Biochemist: Which surface of the target does the binder cover?

Structural biologist: A mostly helical face of an ATP-cone domain-containing protein from a Candidatus Parcubacteria bacterium. Nothing here is measured; every structure and effect comes from a prediction.

Biochemist: The target sequence is: MITVIKKGGEVEAFNLNKIKKSLVSVIERTDLSQEKKNEIVEKITKKILKFAKRRKEIFTSEIEALILMELEKECSQAMKIWREYRLAKVENP

The starting nanobody, our first reference, is: QVQLQESGGGLVQAGGSLRLSCAASGNTSDFSGVGWYRQAPGKEREFVAAILRDGTAAYADSVKGRFTISRDNAKNTVYLQMNSLKPEDTAVYYCASGIDFYWGQGTQVTVSS

This is the structural model for those sequences.
Amino acid sequence: MITVIKKGGEVEAFNLNKIKKSLVSVIERTDLSQEKKNEIVEKITKKILKFAKRRKEIFTSEIEALILMELEKECSQAMKIWREYRLAKVENP
Amino acid sequence: QVQLQESGGGLVQAGGSLRLSCAASGNTSDFSGVGWYRQAPGKEREFVAAILRDGTAAYADSVKGRFTISRDNAKNTVYLQMNSLKPEDTAVYYCASGIDFYWGQGTQVTVSS
């Protein structure tokens, strides 16, 4: 079982669907075609899963950094939206 | 392919500073965001900091306020400035571009009390 260590030390199970939902929410706000949006979500989701399978534990900050780096490669608009989305979520618990 | 080489590690007393370098070679036109990771003996590799192509930085909570990541695109190099070092920062430090399943030798940082 892969576990995620959150900010503050809380532990939860790795949940790929939770990550995918966040990616979809961000990607839908871009100017990309629907085909490209789907392609990017699937590509990044697969990479994150492959990375996570090598680990027993992963920090939330680690997953966030990986997502940001992969989004920057695919679509800088999406990366900037993700950054703002995650900041707003943290500041408005 | 971009190849990354870590350097700048060493022995330092607690409270001291070190600057690590991550130099890129090969096909640097694909030089994207870079992450620093570290691994202490008997522990899993953990995230330290990342810097994106546009200069946006992210940090692990354990190093915020003490470490600064920066990049010099003219030299194709990413730096990790480590201040106020603590014994728990002792580890081998690695850099990687994006999600990478291949790790170099890293650079040893040892912080003595």

Numbering runs sequentially along each chain, without an antibody scheme. In the first round, does F101P tighten or loosen the modelled complex?

Structural biologist: Neither, to speak of. With either residue at this CDR3 position, the binder has no reliable placement, so there are no contacts to compare. The reference stays.

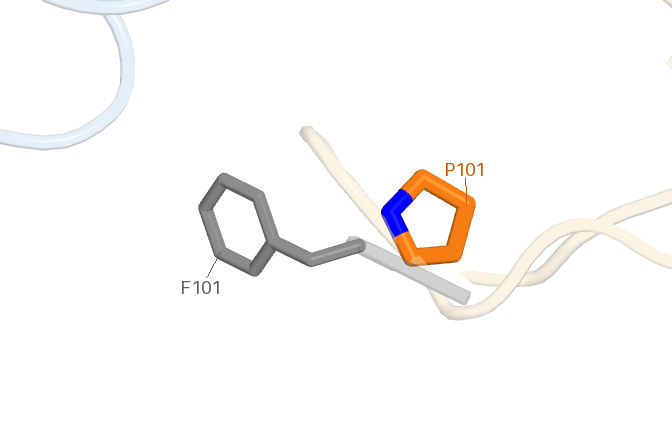
F101P, with the old side chain gray and the new one orange; target residues are blue in these close-ups, but none is near enough here. The close-ups each come from a single predicted structure, whose polar contacts are dashed; the description keeps to bonds found in a majority of the models.

Biochemist: What is the expected effect of S32E, in CDR1?

Structural biologist: Weaker predicted binding, so we drop it. Neither version docks convincingly, which leaves the cause open.

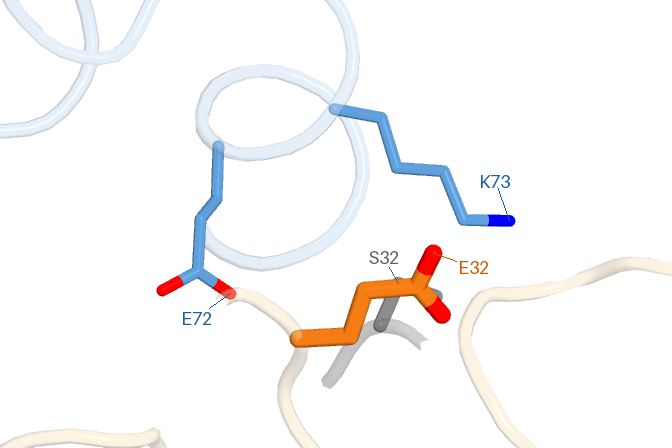
S32E with target E72 and K73.

Biochemist: What does D54Q in CDR2 do?

Structural biologist: Decline, as predicted. The swap removes a negative charge, but both placements are too uncertain to blame a particular contact.

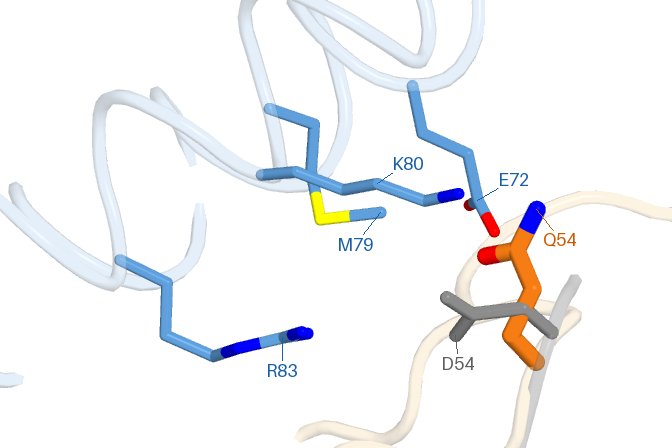
D54Q with target E72, M79, K80 and R83.

Biochemist: Does F101D compromise recognition of the target?

Structural biologist: No, predicted recognition improves. The binder now settles into a credible pose, with D101 forming salt bridges to target K50 and R54. A polar side chain probably suits these basic neighbours better than phenylalanine or proline. This becomes the reference.

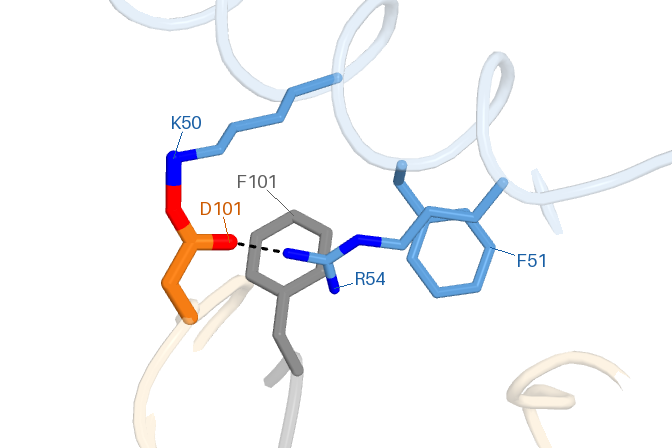
F101D with target K50, F51 and R54.

Biochemist: Should I prioritize L52K, in CDR2?

Structural biologist: No, predicted binding falls sharply. L52 rests against target L68, M69, E72 and M79, and with lysine the pose becomes unreliable. Burying a charge in that largely hydrophobic patch is probably costly, even with a glutamate nearby.

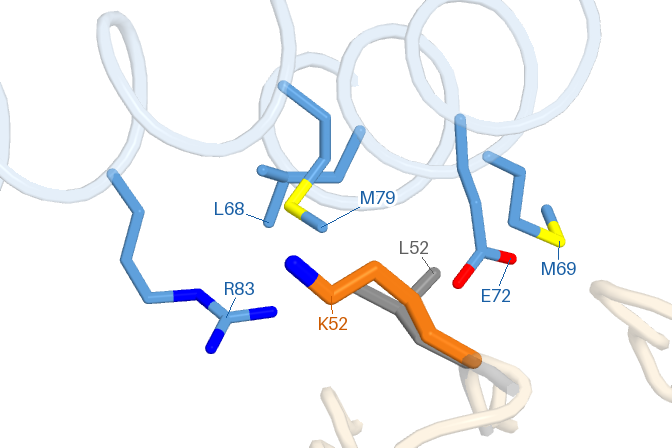
L52K laid onto the earlier pose, with target L68, M69, E72, M79 and R83.

Biochemist: Does D54N reduce the binder's hold?

Structural biologist: Yes, the modelled hold is greatly reduced. D54 forms a salt bridge with target R83, though it also lies near the like charge of target E72. Asparagine is similar in shape but neutral, and leaves no dependable pose. The bridge apparently outweighs the repulsion, so D54 stays.

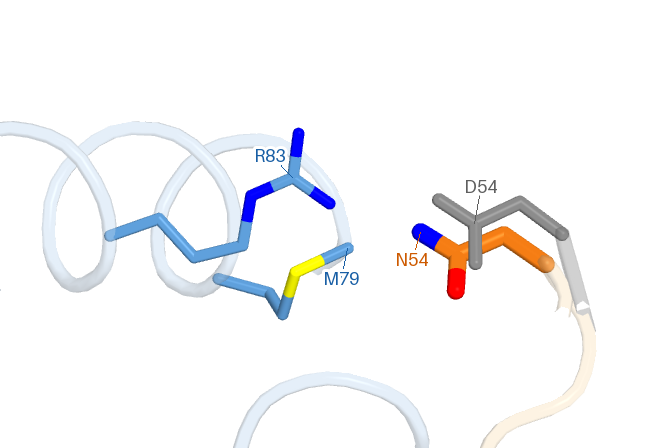
D54N with target M79 and R83.

Biochemist: Does G33P, in CDR1, tighten or loosen the complex?

Structural biologist: It tightens the modelled complex greatly. Glycine offers a backbone hydrogen bond to target E72. Proline gives that up but nestles against target M69, E72 and K73, while binder F47 gains contact with M69. The ring likely fills space and stiffens the loop. The reference is now F101D/G33P.

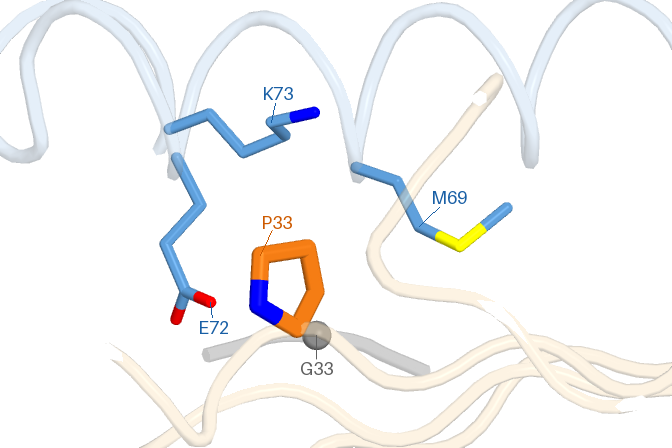
G33P with target M69, E72 and K73.

Biochemist: What should I expect from T56F, in CDR2?

Structural biologist: Enhanced binding, by prediction. Threonine hydrogen-bonds to target R83, whereas phenylalanine lies against both R83 and target L68. Covering the leucine and the arginine's long side chain seems worth more than that bond. T56F joins the reference.

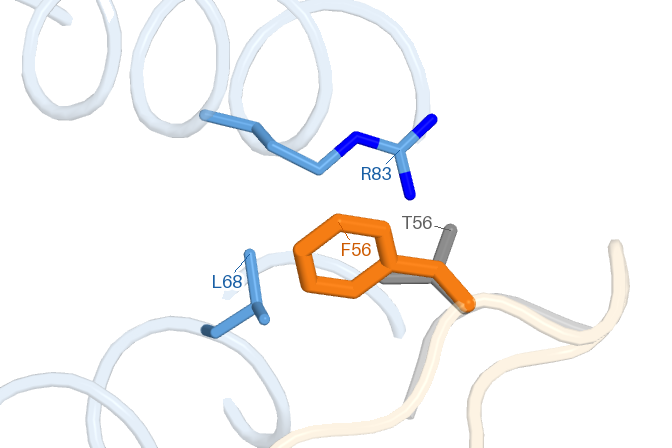
T56F with target L68 and R83.

Biochemist: And L52K on this new reference?

Structural biologist: Decline, and a steep one in the model. Leucine's packing with target L68, M69, E72 and M79 again gives way to an uncertain pose. The gains nearby apparently cannot offset a charge here.

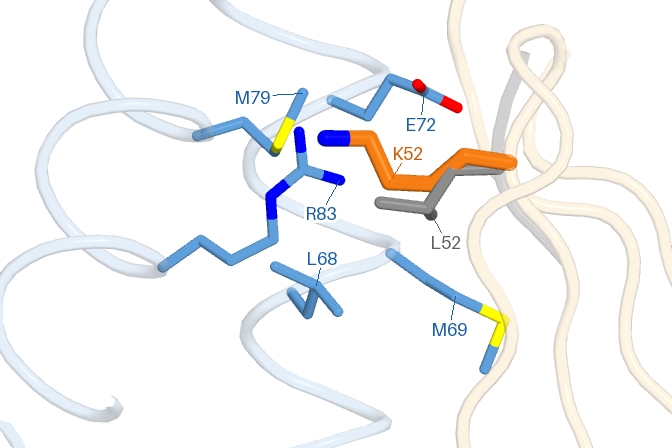
L52K laid onto the earlier pose, with target L68, M69, E72, M79 and R83.

Biochemist: Does A58I, in CDR2, compromise recognition?

Structural biologist: Yes, predicted recognition suffers. Alanine only grazes target A65, while isoleucine presses against A65 and L68. Binder R53 gains a salt bridge to target E72, but binder F56 loses its contact with L68. The larger side chain may be crowding F56 out, so we keep alanine.

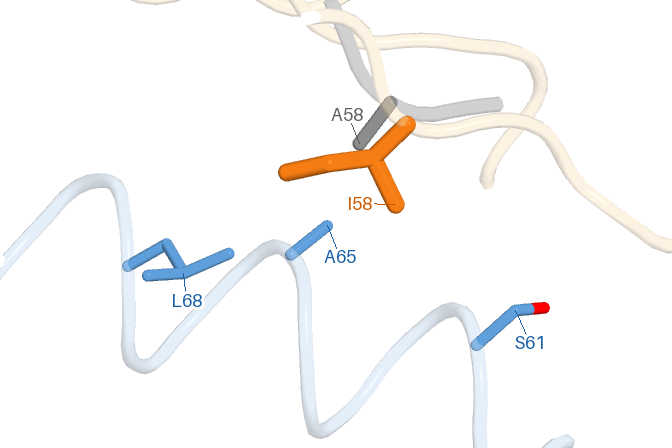
A58I with target S61, A65 and L68.

Biochemist: Is I99T, in CDR3, worth prioritizing?

Structural biologist: No, predicted binding falls. I99 sits among target K47, I48, F51, L66 and E70, and its backbone hydrogen-bonds to E70. Threonine keeps a hydrogen bond to E70 but packs only with L66 and E70. A new salt bridge from binder D100 to target K73 apparently cannot repay the lost hydrophobic contact.

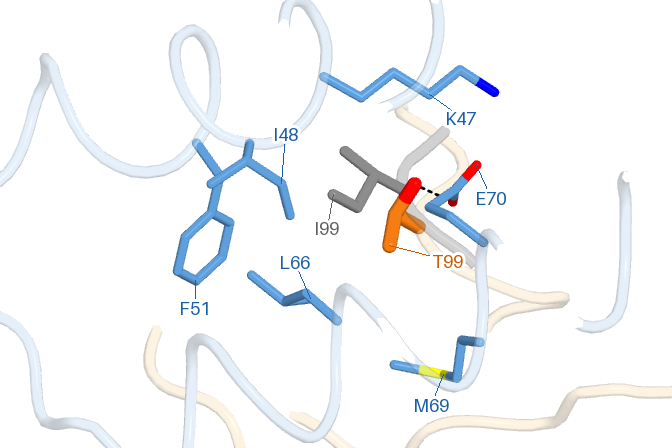
I99T with target K47, I48, F51, L66, M69 and E70.

Biochemist: Does L52F weaken the hold?

Structural biologist: No, the modelled hold is about the same. Phenylalanine keeps target L68, M69 and E72 but misses M79. Binder F56 loses L68, while binder D61 picks up target F59. The site seems to accept another hydrophobic residue without rewarding extra bulk, so the reference keeps leucine.

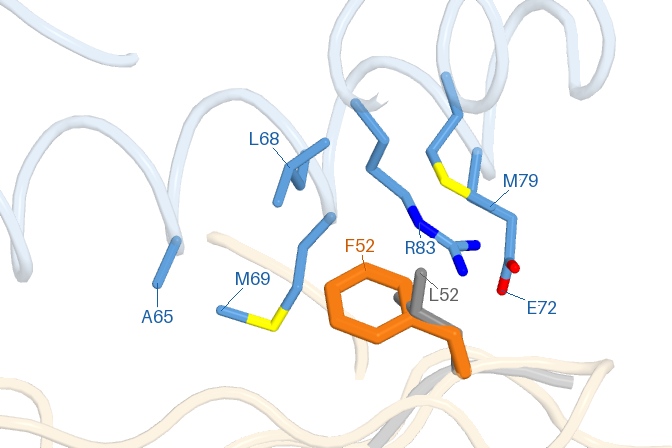
L52F with target A65, L68, M69, E72, M79 and R83.

Biochemist: On the current reference, does D54Q tighten or loosen the complex?

Structural biologist: It loosens the predicted complex severely. The salt bridge to target R83 goes, and confidence in the pose goes with it. Both neutral amides fare poorly here, which suggests that the charge itself matters.

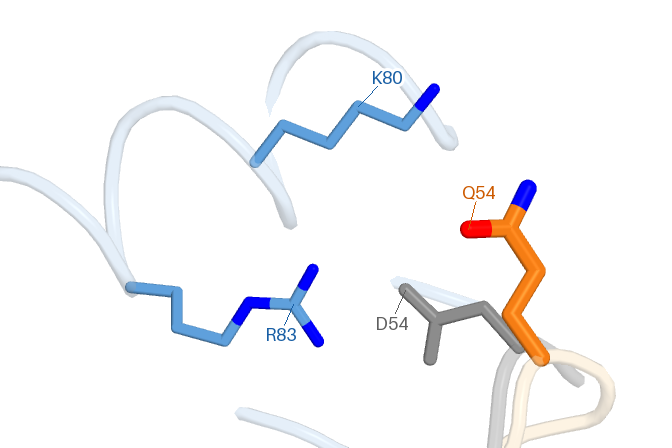
D54Q laid onto the earlier pose, with target K80 and R83.

Biochemist: What is the expected effect of I99N?

Structural biologist: Diminished binding is expected. Asparagine hydrogen-bonds to target E70 and touches M69, but gives up isoleucine's packing with K47, I48, F51 and L66. In the framework, binder Y37 loses target F51 and L66, and binder E44 loses target R54. Binder G98 gains a backbone hydrogen bond to target K73, and binder D100 pairs with target K47, though near the like-charged E70. As with threonine, polar contacts seem a poor substitute for filling this site.

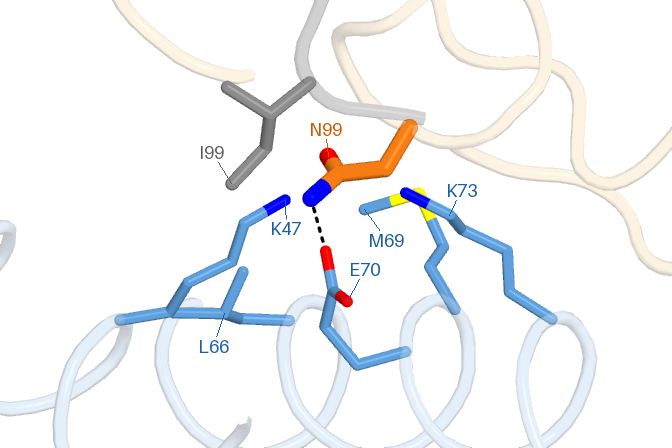
I99N, the old binder laid onto the new pose, with target K47, L66, M69, E70 and K73.

Biochemist: A verdict on the consequence of D101Q?

Structural biologist: None, or nearly so, in the prediction. Aspartate's salt bridge to target K50 becomes a hydrogen bond plus packing with the same lysine. A polar partner seems sufficient here, charged or not. The reference keeps D101.

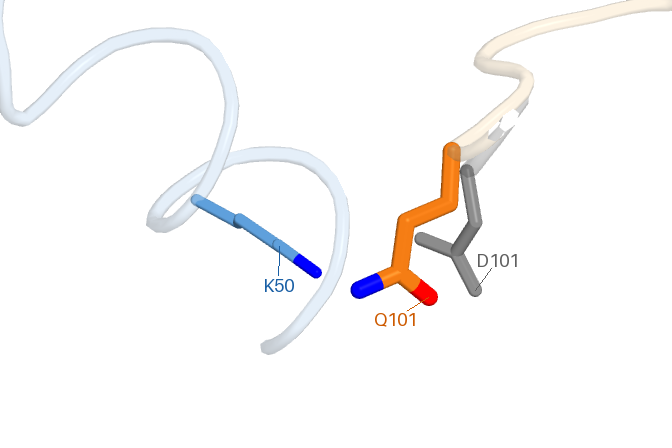
D101Q with target K50.

Biochemist: Does Y59F, in CDR2, compromise recognition?

Structural biologist: No, predicted recognition is essentially unaffected. Either ring merely brushes target S61, so the hydroxyl probably contributes little. Tyrosine stays.

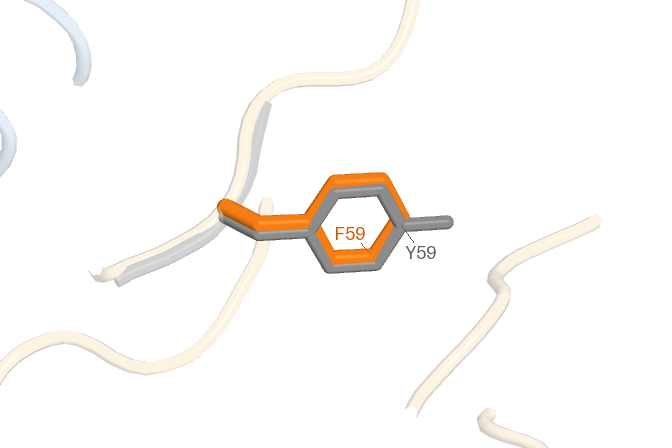
Y59F, with no target residue near enough to draw.

Biochemist: Should I prioritize S32T?

Structural biologist: There is no particular reason to; predicted binding hardly changes. Serine hydrogen-bonds to target E72, whereas threonine makes no consistent contact, and binder L52 also loses touch with E72. Those contacts seem dispensable, but we keep serine.

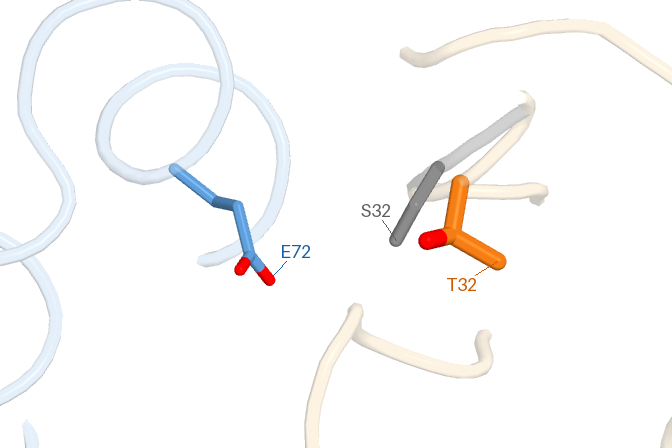
S32T with target E72.

Biochemist: Does S97P, in CDR3, reduce the hold?

Structural biologist: No, the computed hold is much the same. Both residues hydrogen-bond to target K73 through the backbone, which may explain why the side chain matters little. Binder D61 gains contact with target F59, to no clear benefit, and the reference stands.

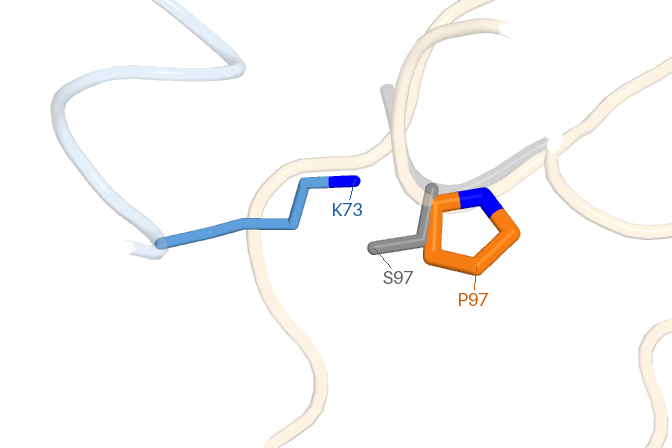
S97P with target K73.

Biochemist: Which design comes out best overall?

Structural biologist: G33P/T56F/F101D, which has a confidently modelled interface and is predicted to bind far better than the start. Its sequence is: QVQLQESGGGLVQAGGSLRLSCAASGNTSDFSPVGWYRQAPGKEREFVAAILRDGFAAYADSVKGRFTISRDNAKNTVYLQMNSLKPEDTAVYYCASGIDDYWGQGTQVTVSS

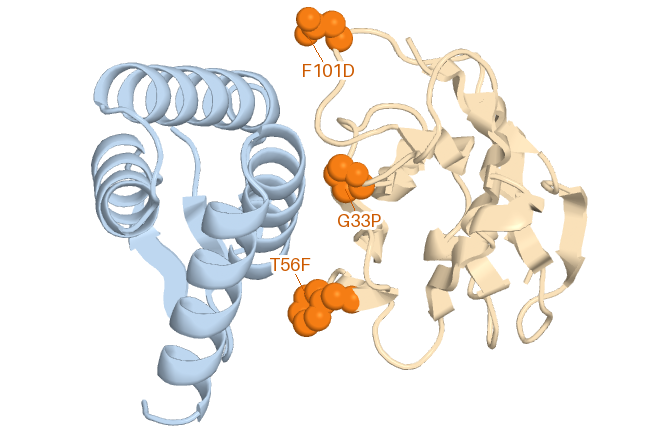
The whole final complex, target pale blue and binder pale orange, with side chains that differ from the start as orange spheres.

Biochemist: So what does this target want from a binder?

Structural biologist: The predictions favor hydrophobic packing on its helices, flanked by polar partners for its basic residues. On the binder, that means isoleucine at 99 against target I48, F51 and L66, and leucine or phenylalanine at 52 against target L68 and M69. Proline at 33 adds packing on target M69, E72 and K73, and phenylalanine at 56 covers target L68 and R83. Binder position 54 favors a negative charge facing target R83, while 101 takes aspartate or glutamine facing target K50. Framework Y37 and F47 also pack against the helices, though no swap tests them.

Conservative swaps at binder 32 and 59, or proline at 97, make little predicted difference. The things to avoid are lysine at 52, a neutral amide at 54, smaller polar residues at 99, added bulk at 58 and, on less certain evidence, glutamate at 32.